# A nanobody against an Aureivirga nuclear transport factor 2 family protein

Target, a nuclear transport factor 2 family protein from Aureivirga: MKEMNKAEEEVWKLEEKYWEVLTNLDLDSYLKLWDEELVAWPSWSENIRTKNEIGGSINFVKQGEFLEFSYTLKPYSVKQYDCVVISIYVVKYIFKNTVTNQIESSKSTRILHTWKKDNGAWKIIGGMNTDPV

Starting nanobody, numbered sequentially rather than by an antibody scheme: QVKLQESGGGLVQPGESLTLSCAVSVRLFDFFIFGWYRQAPGKQREMVASINWRGKTAYLDSVKGRFTVSRDNTKNTVKLQMNSLKPEDTAIYYCNAFEIEDGYLAFYWGQGTQVTVSS

Here is the predicted structure of the unmutated complex.
């Protein structure tokens, strides 16, 4: 993978933060990464989702909970196009049995996020994902 | 696919008890957060109780001490024990499951079960 420029490095660090705040259920920080006018299409959803739909559901989740799984991120492309950065990567989730420490299962998904810099901050304006075969 | 099916609703008198049950059909039950939500006519849906994968619980203030949520990871069920029921507990009760899927918070809902407490 080629060397990232400054914007691409900033966005990749935000993708790392994205997964940190999501898995720690820091929902206020998670929502702040998304633009108010975002559009996203999760693979499990029949319909495109907007921020109100994501934000509304998140208000039901208690902050401070932890998910007991680990993940790894593998970037495939992080590329700037003017004021936009498109990140394409794979996340692998690993679920472990807490008694035996054996890996019970893992899964992977391909993520595409579109980031736009607005008022000095990068925000996700769109997203789509698919499972690798 | 995630499927949730509630049961145990009904009509009761004030002060009586009910147990709601949610049968959960998922591959990785142990890694979900479950909750019970309720919606009375003309009101917003509200969380009543939640239980995470470690069994840590949280409750709506108005039901704390009266309601108990539990999960059985061997039977893939989530239960809500409702004691000392009041007319204001009348609502449709929904089982909810939550996971991280594809970088989103994925929420799954049952169809609901009616609980009616006579006034």
């Amino acid at each position: 993978m080629k060397e990232m420029n400054k914007a691409e490095e900033e966005v990749w660090k935000l993708e790392e933060k994205y997964w940190e705040v999501l898995t720690n259920l820091d929902l206020d920080s998670y929502l702040k990464l998304w633009d108010e006018e975002l559009v996203a299409w999760p693979s499990w959803s029949e319909n495109i989702r907007t921020k109100n739909e994501i934000g509304g559901s998140i208000n039901f989740v208690k902050q401070g909970e932890f998910l007991e799984f680990s993940y790894t991120l593998k970037p495939y492309s992080v590329k700037q196009y003017d004021c936009v950065v498109i990140s394409i990567y794979v996340v692998k989730y690993i679920f472990k049995n807490t008694v035996t420490n054996q890996i019970e299962s893992s899964k992977s998904t391909r993520i595409l996020h579109t980031w736009k810099k607005d008022n000095g901050a990068w925000k996700i304006i769109g997203g789509m994902n698919t499972d690798p075969v | 696919q995630v499927k949730l099916q509630e049961s145990g609703g009904g009509l009761v008198q004030p002060g009586e008890s009910l147990t709601l049950s949610c049968a959960v059909s998922v591959r990785l039950f142990d890694f979900f957060i479950f909750g019970w939500y309720r919606q009375a006519p003309g009101k917003q849906r509200e969380m009543v109780a939640s239980i995470n994968w470690r069994g840590k619980t949280a409750y709506l203030d108005s039901v704390k001490g009266r309601f108990t949520v539990s999960r059985d990871n061997t039977k893939n069920t989530v239960k809500l024990q409702m004691n000392s029921l009041k007319p204001e507990d009348t609502a449709i009760y929904y089982c909810n499951a939550f996971e991280i899927e594809d970088g989103y918070l994925a929420f799954y809902w049952g169809q609901g079960t009616q609980v009616t407490v006579s006034s």

Every structure and binding outcome here is a prediction from a modeled interface, not a measurement.

## The binder's three loops

The first variant put valine in place of the binder's Trp53 (CDR2) and threonine in place of Tyr104 (CDR3). The starting design, its parent, had no reliable placement on the target, so neither aromatic had assignable contacts. Taken together, the substitutions appeared to disfavor predicted binding. The variant was also unplaced, leaving no structural explanation.

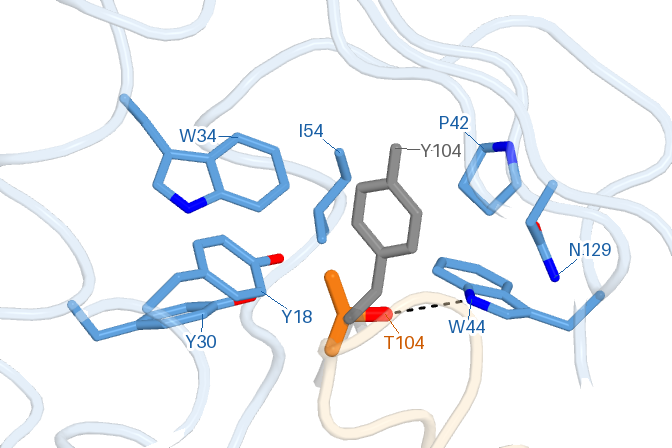
Threonine in place of Tyr104 near target Trp34, Pro42 and Ile54, with the old side chain gray, the new one orange and target residues blue. In every panel, a dashed line is a polar contact in that particular model; only those that persist from model to model count as bonds in the text.

Next came glutamate in place of Ala58 in CDR2 and valine in place of Glu101 in CDR3. Moving a negative charge between loops this way was expected to weaken the complex, and the pose stayed uncertain.

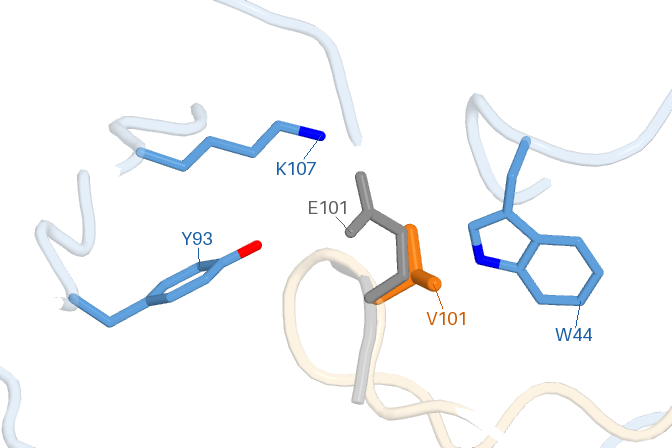
Valine in place of Glu101, with target Trp44, Tyr93 and Lys107.

Tyrosine in place of Arg54 (CDR2) was paired with valine in place of Phe98 (CDR3). Introduced into the starting binder, they impaired predicted binding, again without a trustworthy interface.

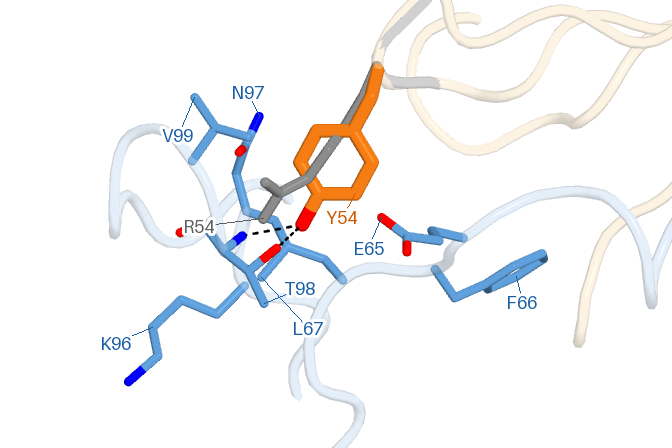
Tyrosine in place of Arg54 near target Phe66, Lys96 and Thr98, with the old binder overlaid on the new pose.

The same positions then received lysine in place of Arg54 and tyrosine in place of Phe98, preserving the charge and the ring. This pair appeared to disfavor modeled binding, for reasons the unsettled pose could not reveal.

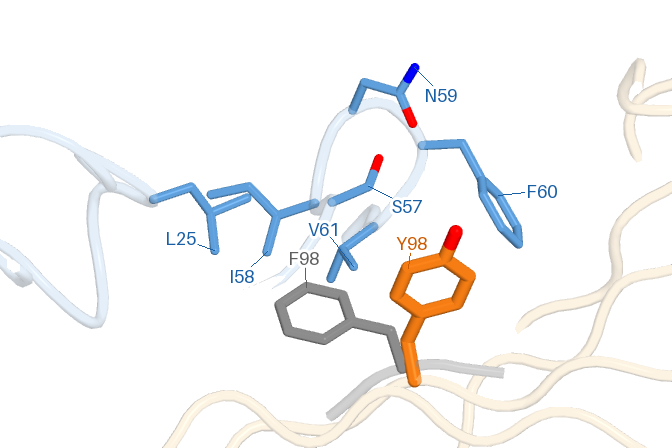
Tyrosine in place of Phe98, with target Leu25, Ile58, Phe60 and Val61.

In CDR1, tryptophan in place of Phe31 enlarged one side chain, while valine in place of Ile33 shortened another. The complex was expected to weaken, and no dependable contacts emerged.

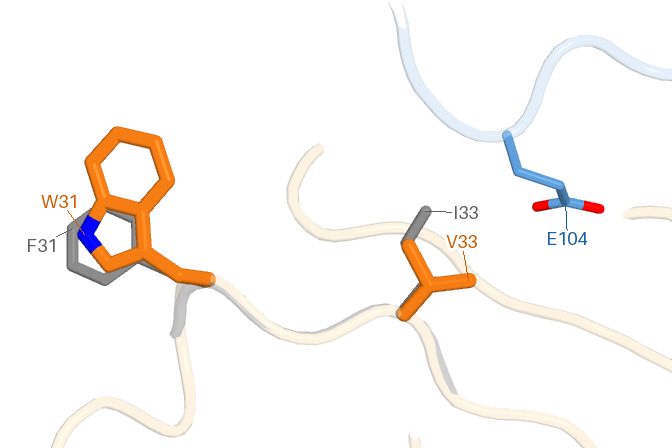
Tryptophan in place of Phe31 and valine in place of Ile33, with target Glu104 and the old binder overlaid on the new pose.

Leucine in place of Phe31 and isoleucine in place of Phe98 exchanged two binder rings for aliphatic groups. They impaired predicted binding, and the placement remained unresolved.

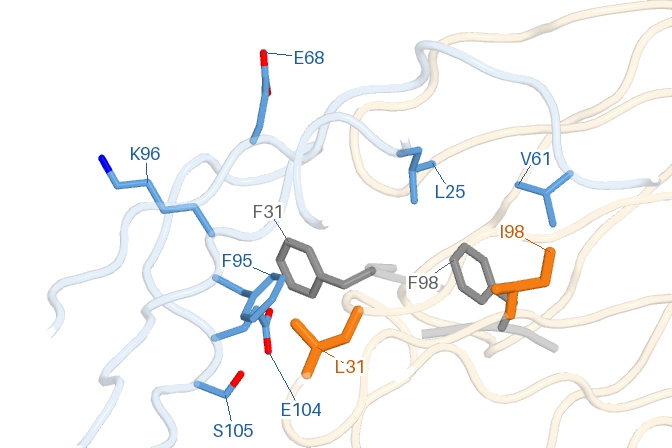
Leucine in place of Phe31 and isoleucine in place of Phe98, with target Leu25, Val61 and Phe95.

Within CDR2, phenylalanine in place of Trp53 accompanied tyrosine in place of Lys56. Together they appeared unfavorable in the prediction, with no credible pose to say why.

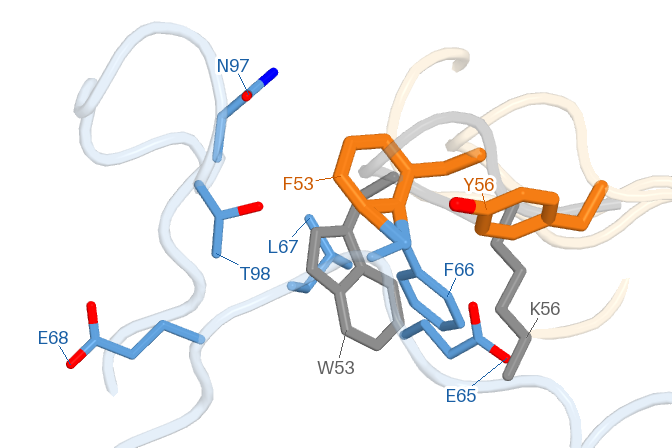
Phenylalanine in place of Trp53 and tyrosine in place of Lys56, with target Glu65, Phe66 and Glu68.

Isoleucine in place of Phe31 and threonine in place of Trp53 put beta-branched residues into CDR1 and CDR2. This was expected to weaken the complex, which still lacked a defined arrangement.

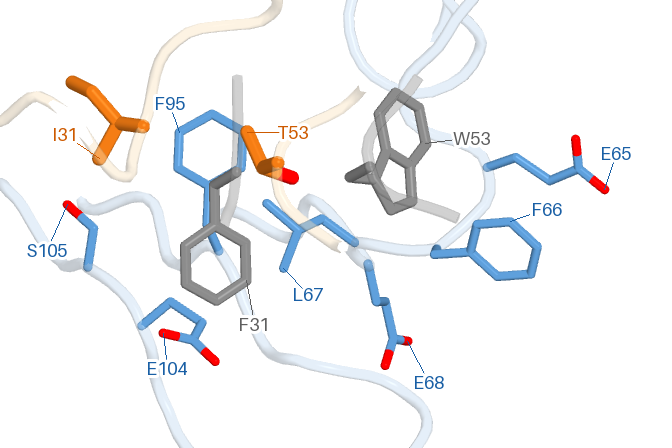
Isoleucine in place of Phe31 and threonine in place of Trp53, with target Glu68 and Phe95.

Isoleucine in place of Trp53 came with leucine in place of Gly103, in CDR3. The pair impaired predicted binding and left the nanobody unplaced, so the starting design remained the parent.

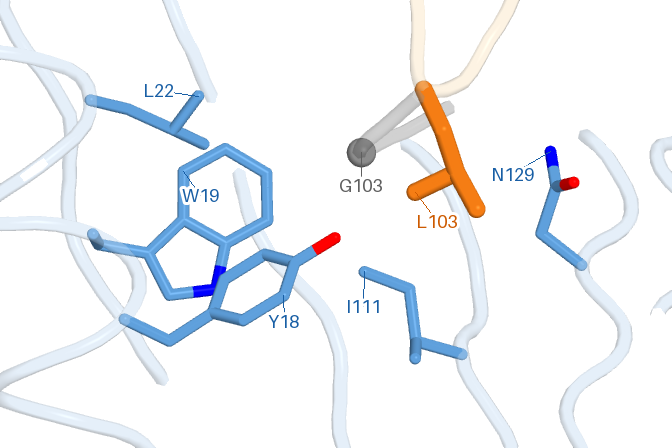
Leucine in place of Gly103, with target Tyr18, Trp19 and Leu22.

Threonine in place of Trp53 was then combined with aspartate in place of Phe107, late in CDR3. Taken together, they appeared to favor predicted binding, and this variant became the parent. It had a credible pose, in which Thr53 hydrogen-bonded to the backbone of target Glu68 and Asp107 to target Ser57. Small polar groups plausibly suited these partners better than large rings. Thr53 had also appeared in a losing variant, however, and neither substitution was tested alone.

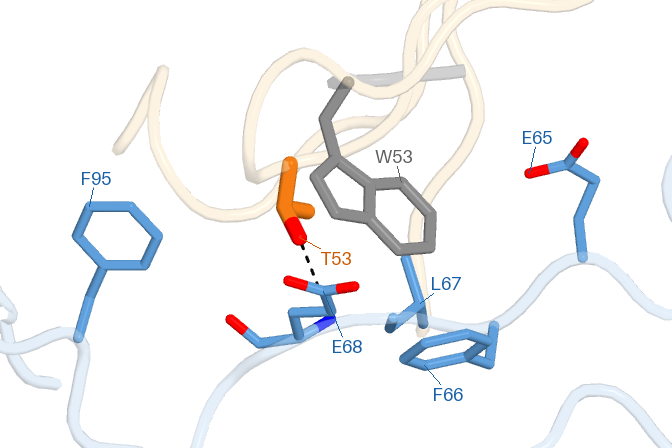
Threonine in place of Trp53, with target Glu65, Leu67 and Glu68.

## CDR1 and CDR3 against the target's aromatic residues

The next variant carried isoleucine in place of Leu28 (CDR1) and leucine in place of Gly103. In the parent, Leu28 lay against target Lys107, and the Gly103 backbone hydrogen-bonded to target Tyr18 and Tyr30. The pair was expected to weaken the complex greatly, and the pose became unreliable. A side chain at 103 may have crowded those tyrosines, consistent with the earlier Leu103 variant, though Ile28 could have contributed.

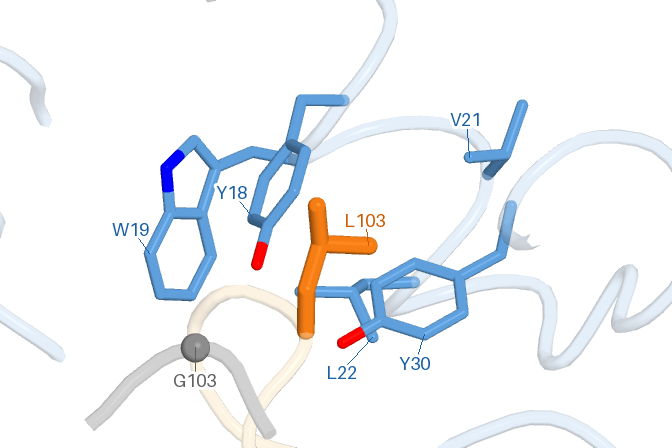
Leucine in place of Gly103 near target Tyr18 and Tyr30, with the variant overlaid on the parent's pose.

Isoleucine in place of Asp102 was joined by aspartate in place of Tyr104. Asp102 had hydrogen-bonded to target Ser43, Thr109 and Asn129, close to the like charge of Asp131. Tyr104 had nestled among target Trp34, Ala40, Pro42 and Ile54. The substitutions severely impaired predicted binding, and no firm placement survived. Putting a carboxylate into that nonpolar site was probably costly, and isoleucine could not replace the side-chain hydrogen bonds at 102.

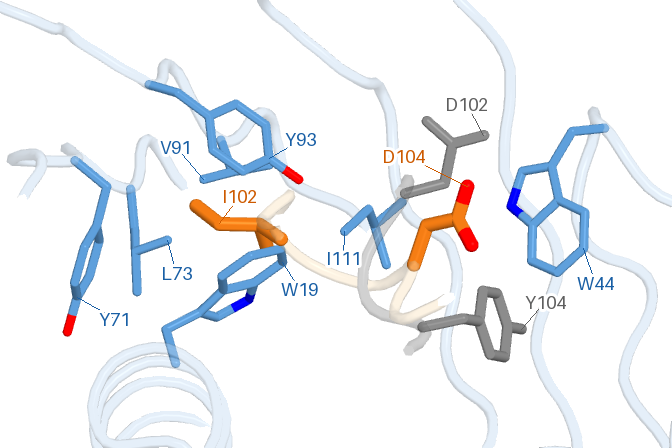
Isoleucine in place of Asp102 and aspartate in place of Tyr104 near target Trp44, Tyr93 and Ile111, with the variant overlaid on the parent's pose.

Glutamine in place of Phe31 came with glycine in place of Ile100. The binder's Phe31 had rested on target Phe69, Tyr93, Ile94, Phe95, Ser105 and Ser106. Ile100 had touched target Trp19, Leu22, Thr23 and Leu67, its backbone bonding to Lys107. Together the changes appeared to disfavor modeled binding strongly. The pose dissolved, plausibly because two hydrophobic anchors went at once.

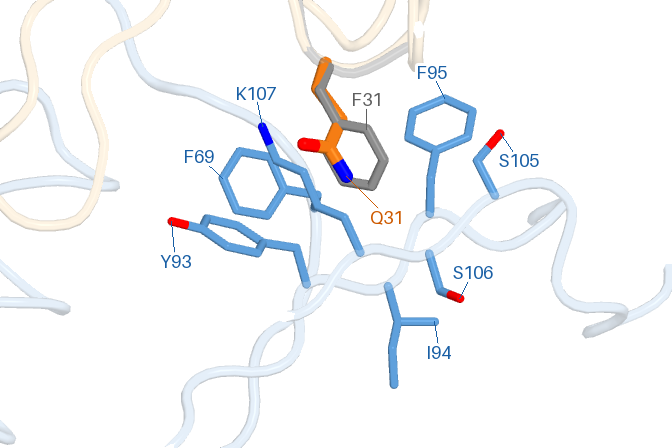
Glutamine in place of Phe31 near target Phe69, Tyr93 and Phe95, with the variant overlaid on the parent's pose.

Glycine in place of Phe31 and methionine in place of Tyr104 altered the residues occupying the target's Phe95 patch and Trp34 site. A much weaker complex was expected, with no dependable pose. Glycine presumably left the first bare, and flexible methionine may have been a poor substitute for a ring in the second.

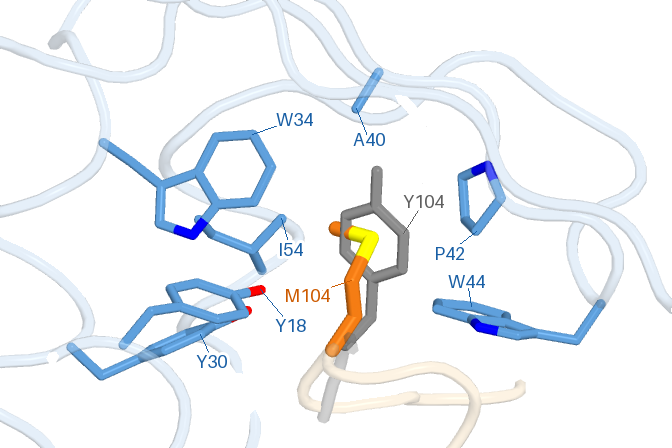
Methionine in place of Tyr104, with target Trp34, Ala40, Pro42 and Ile54.

## The CDR2 edge and the CDR3 contacts

Tyrosine in place of Asn52 was paired with glycine in place of Asp102. Asn52 had only grazed target Glu65, Phe66 and Glu68, while Asp102 held its polar contacts near target Asp131. Introduced into the parent, the pair greatly improved predicted binding, and both were carried forward.

Tyr52 now leaned on target Glu65, and the Gly102 backbone hydrogen-bonded to target Tyr93. The binder's Phe31, Arg54 and Glu101 gained contacts with target Lys107, Thr98 and Pro132, respectively, while Ile100 lost target Trp19 and Thr23. Glycine may have relieved charge repulsion and let the loop settle, whereas isoleucine had removed the charge but added bulk. Tyrosine's share of the gain could not be separated.

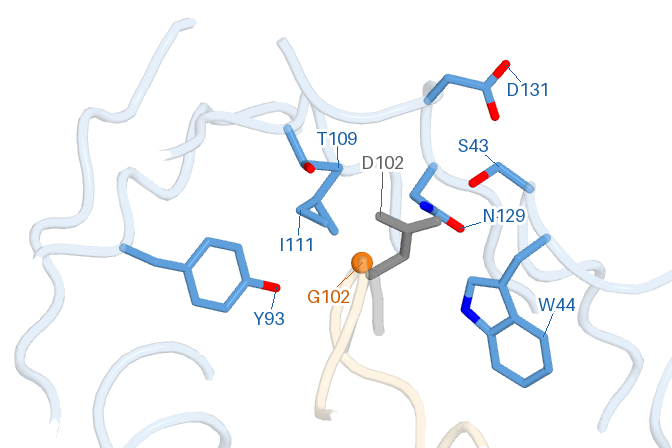
Glycine in place of Asp102, with target Tyr93, Thr109, Asn129 and Asp131.

Alanine in place of Phe98 accompanied threonine in place of Tyr104. In the new parent, Phe98 covered target Leu25, Ile58, Phe60 and Val61. Tyr104 contacted target Trp34, Ala40, Pro42, Trp44, Ile54 and Asn129 and hydrogen-bonded to the Gly127 backbone. Taken together, the substitutions appeared to disfavor predicted binding.

Ala98 reached only target Phe60, and Thr104 kept Pro42 and Ile54 while hydrogen-bonding to Trp44. The binder's Ile100 picked up target Trp19, Thr23 and Tyr93, but Glu101, Gly102 and Leu105 each lost a contact. The smaller side chains probably left both hydrophobic sites underfilled.

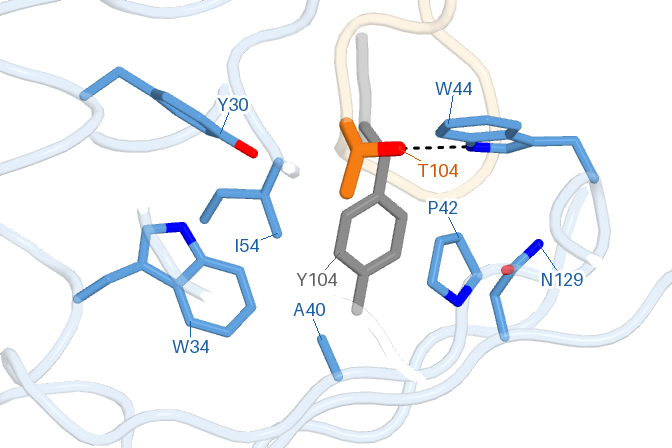
Threonine in place of Tyr104, with target Trp34, Pro42, Trp44 and Ile54.

Threonine in place of Tyr104 was also combined with threonine in place of Ile100, which had lain against target Leu22 and Leu67. This was expected to weaken the complex greatly, and the placement became uncertain. Since the preceding variant had held a pose with Thr104, nonpolar contact from Ile100 may have mattered especially once the ring was gone.

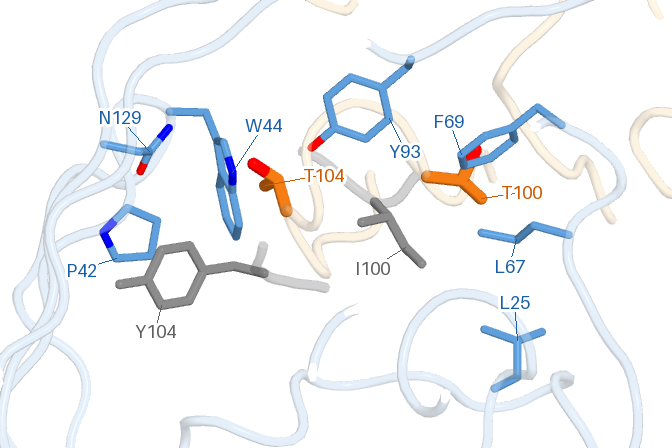
Threonine in place of both Ile100 and Tyr104 near target Pro42, Trp44 and Leu67, with the variant overlaid on the parent's pose.

Leucine in place of Phe31 came with asparagine in place of Tyr52, a reversion. Phe31 had spanned the target patch around Phe69, Tyr93 and Phe95, and Tyr52 had touched target Glu65. The pair impaired predicted binding. Leu31 retained only target Phe95 and Lys107, and Asn52 again merely brushed its neighbors, although Ile100 regained target Trp19. Reduced contact at either position could explain the decline.

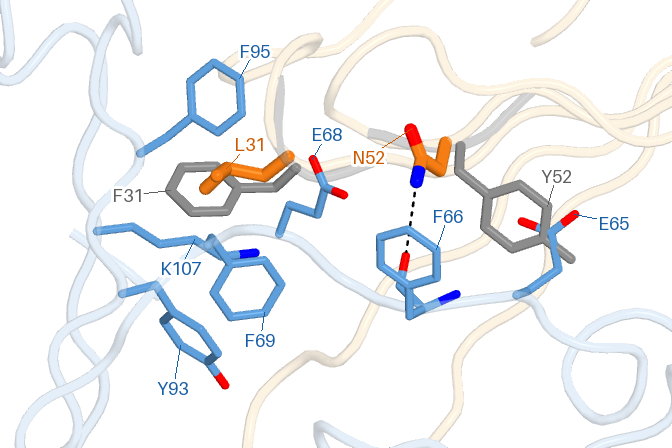
Leucine in place of Phe31 and asparagine in place of Tyr52, with target Glu65, Phe95 and Lys107.

## What the target wants from a binder

The best design carried Tyr52, Thr53, Gly102 and Asp107. Its predicted binding was far better than the starting design's, with a moderately confident interface.

Final sequence: QVKLQESGGGLVQPGESLTLSCAVSVRLFDFFIFGWYRQAPGKQREMVASIYTRGKTAYLDSVKGRFTVSRDNTKNTVKLQMNSLKPEDTAIYYCNAFEIEGGYLADYWGQGTQVTVSS

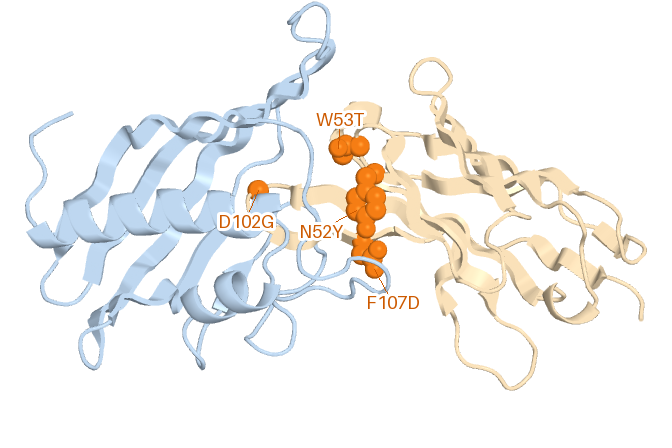
The final complex, with the target pale blue, the binder pale orange and side chains that differ from the start as orange spheres.

The predictions favored aromatic residues at three binder positions: Phe31 against target Phe69, Tyr93 and Phe95; Phe98 against target Leu25, Ile58, Phe60 and Val61; and Tyr104 among target Trp34, Pro42, Trp44 and Ile54. Ile100 and Leu105 added aliphatic contact around target Leu22. They also favored glycines at 102 and 103, whose backbones bonded to target tyrosines.

Around these anchors, the preferred model placed Tyr52 against target Glu65, Thr53 and Arg54 bonding to the target's Glu68 backbone, and Asp107 bonding to target Ser57. The binder's Glu99 and Glu101 formed salt bridges with target Lys107.

Because substitutions always came in pairs, these preferences remained inferences. The predictions argued against shrinking the hydrophobic anchors or making them polar, adding bulk at 102 or 103, and, more tentatively, placing a negative charge beside target Asp131.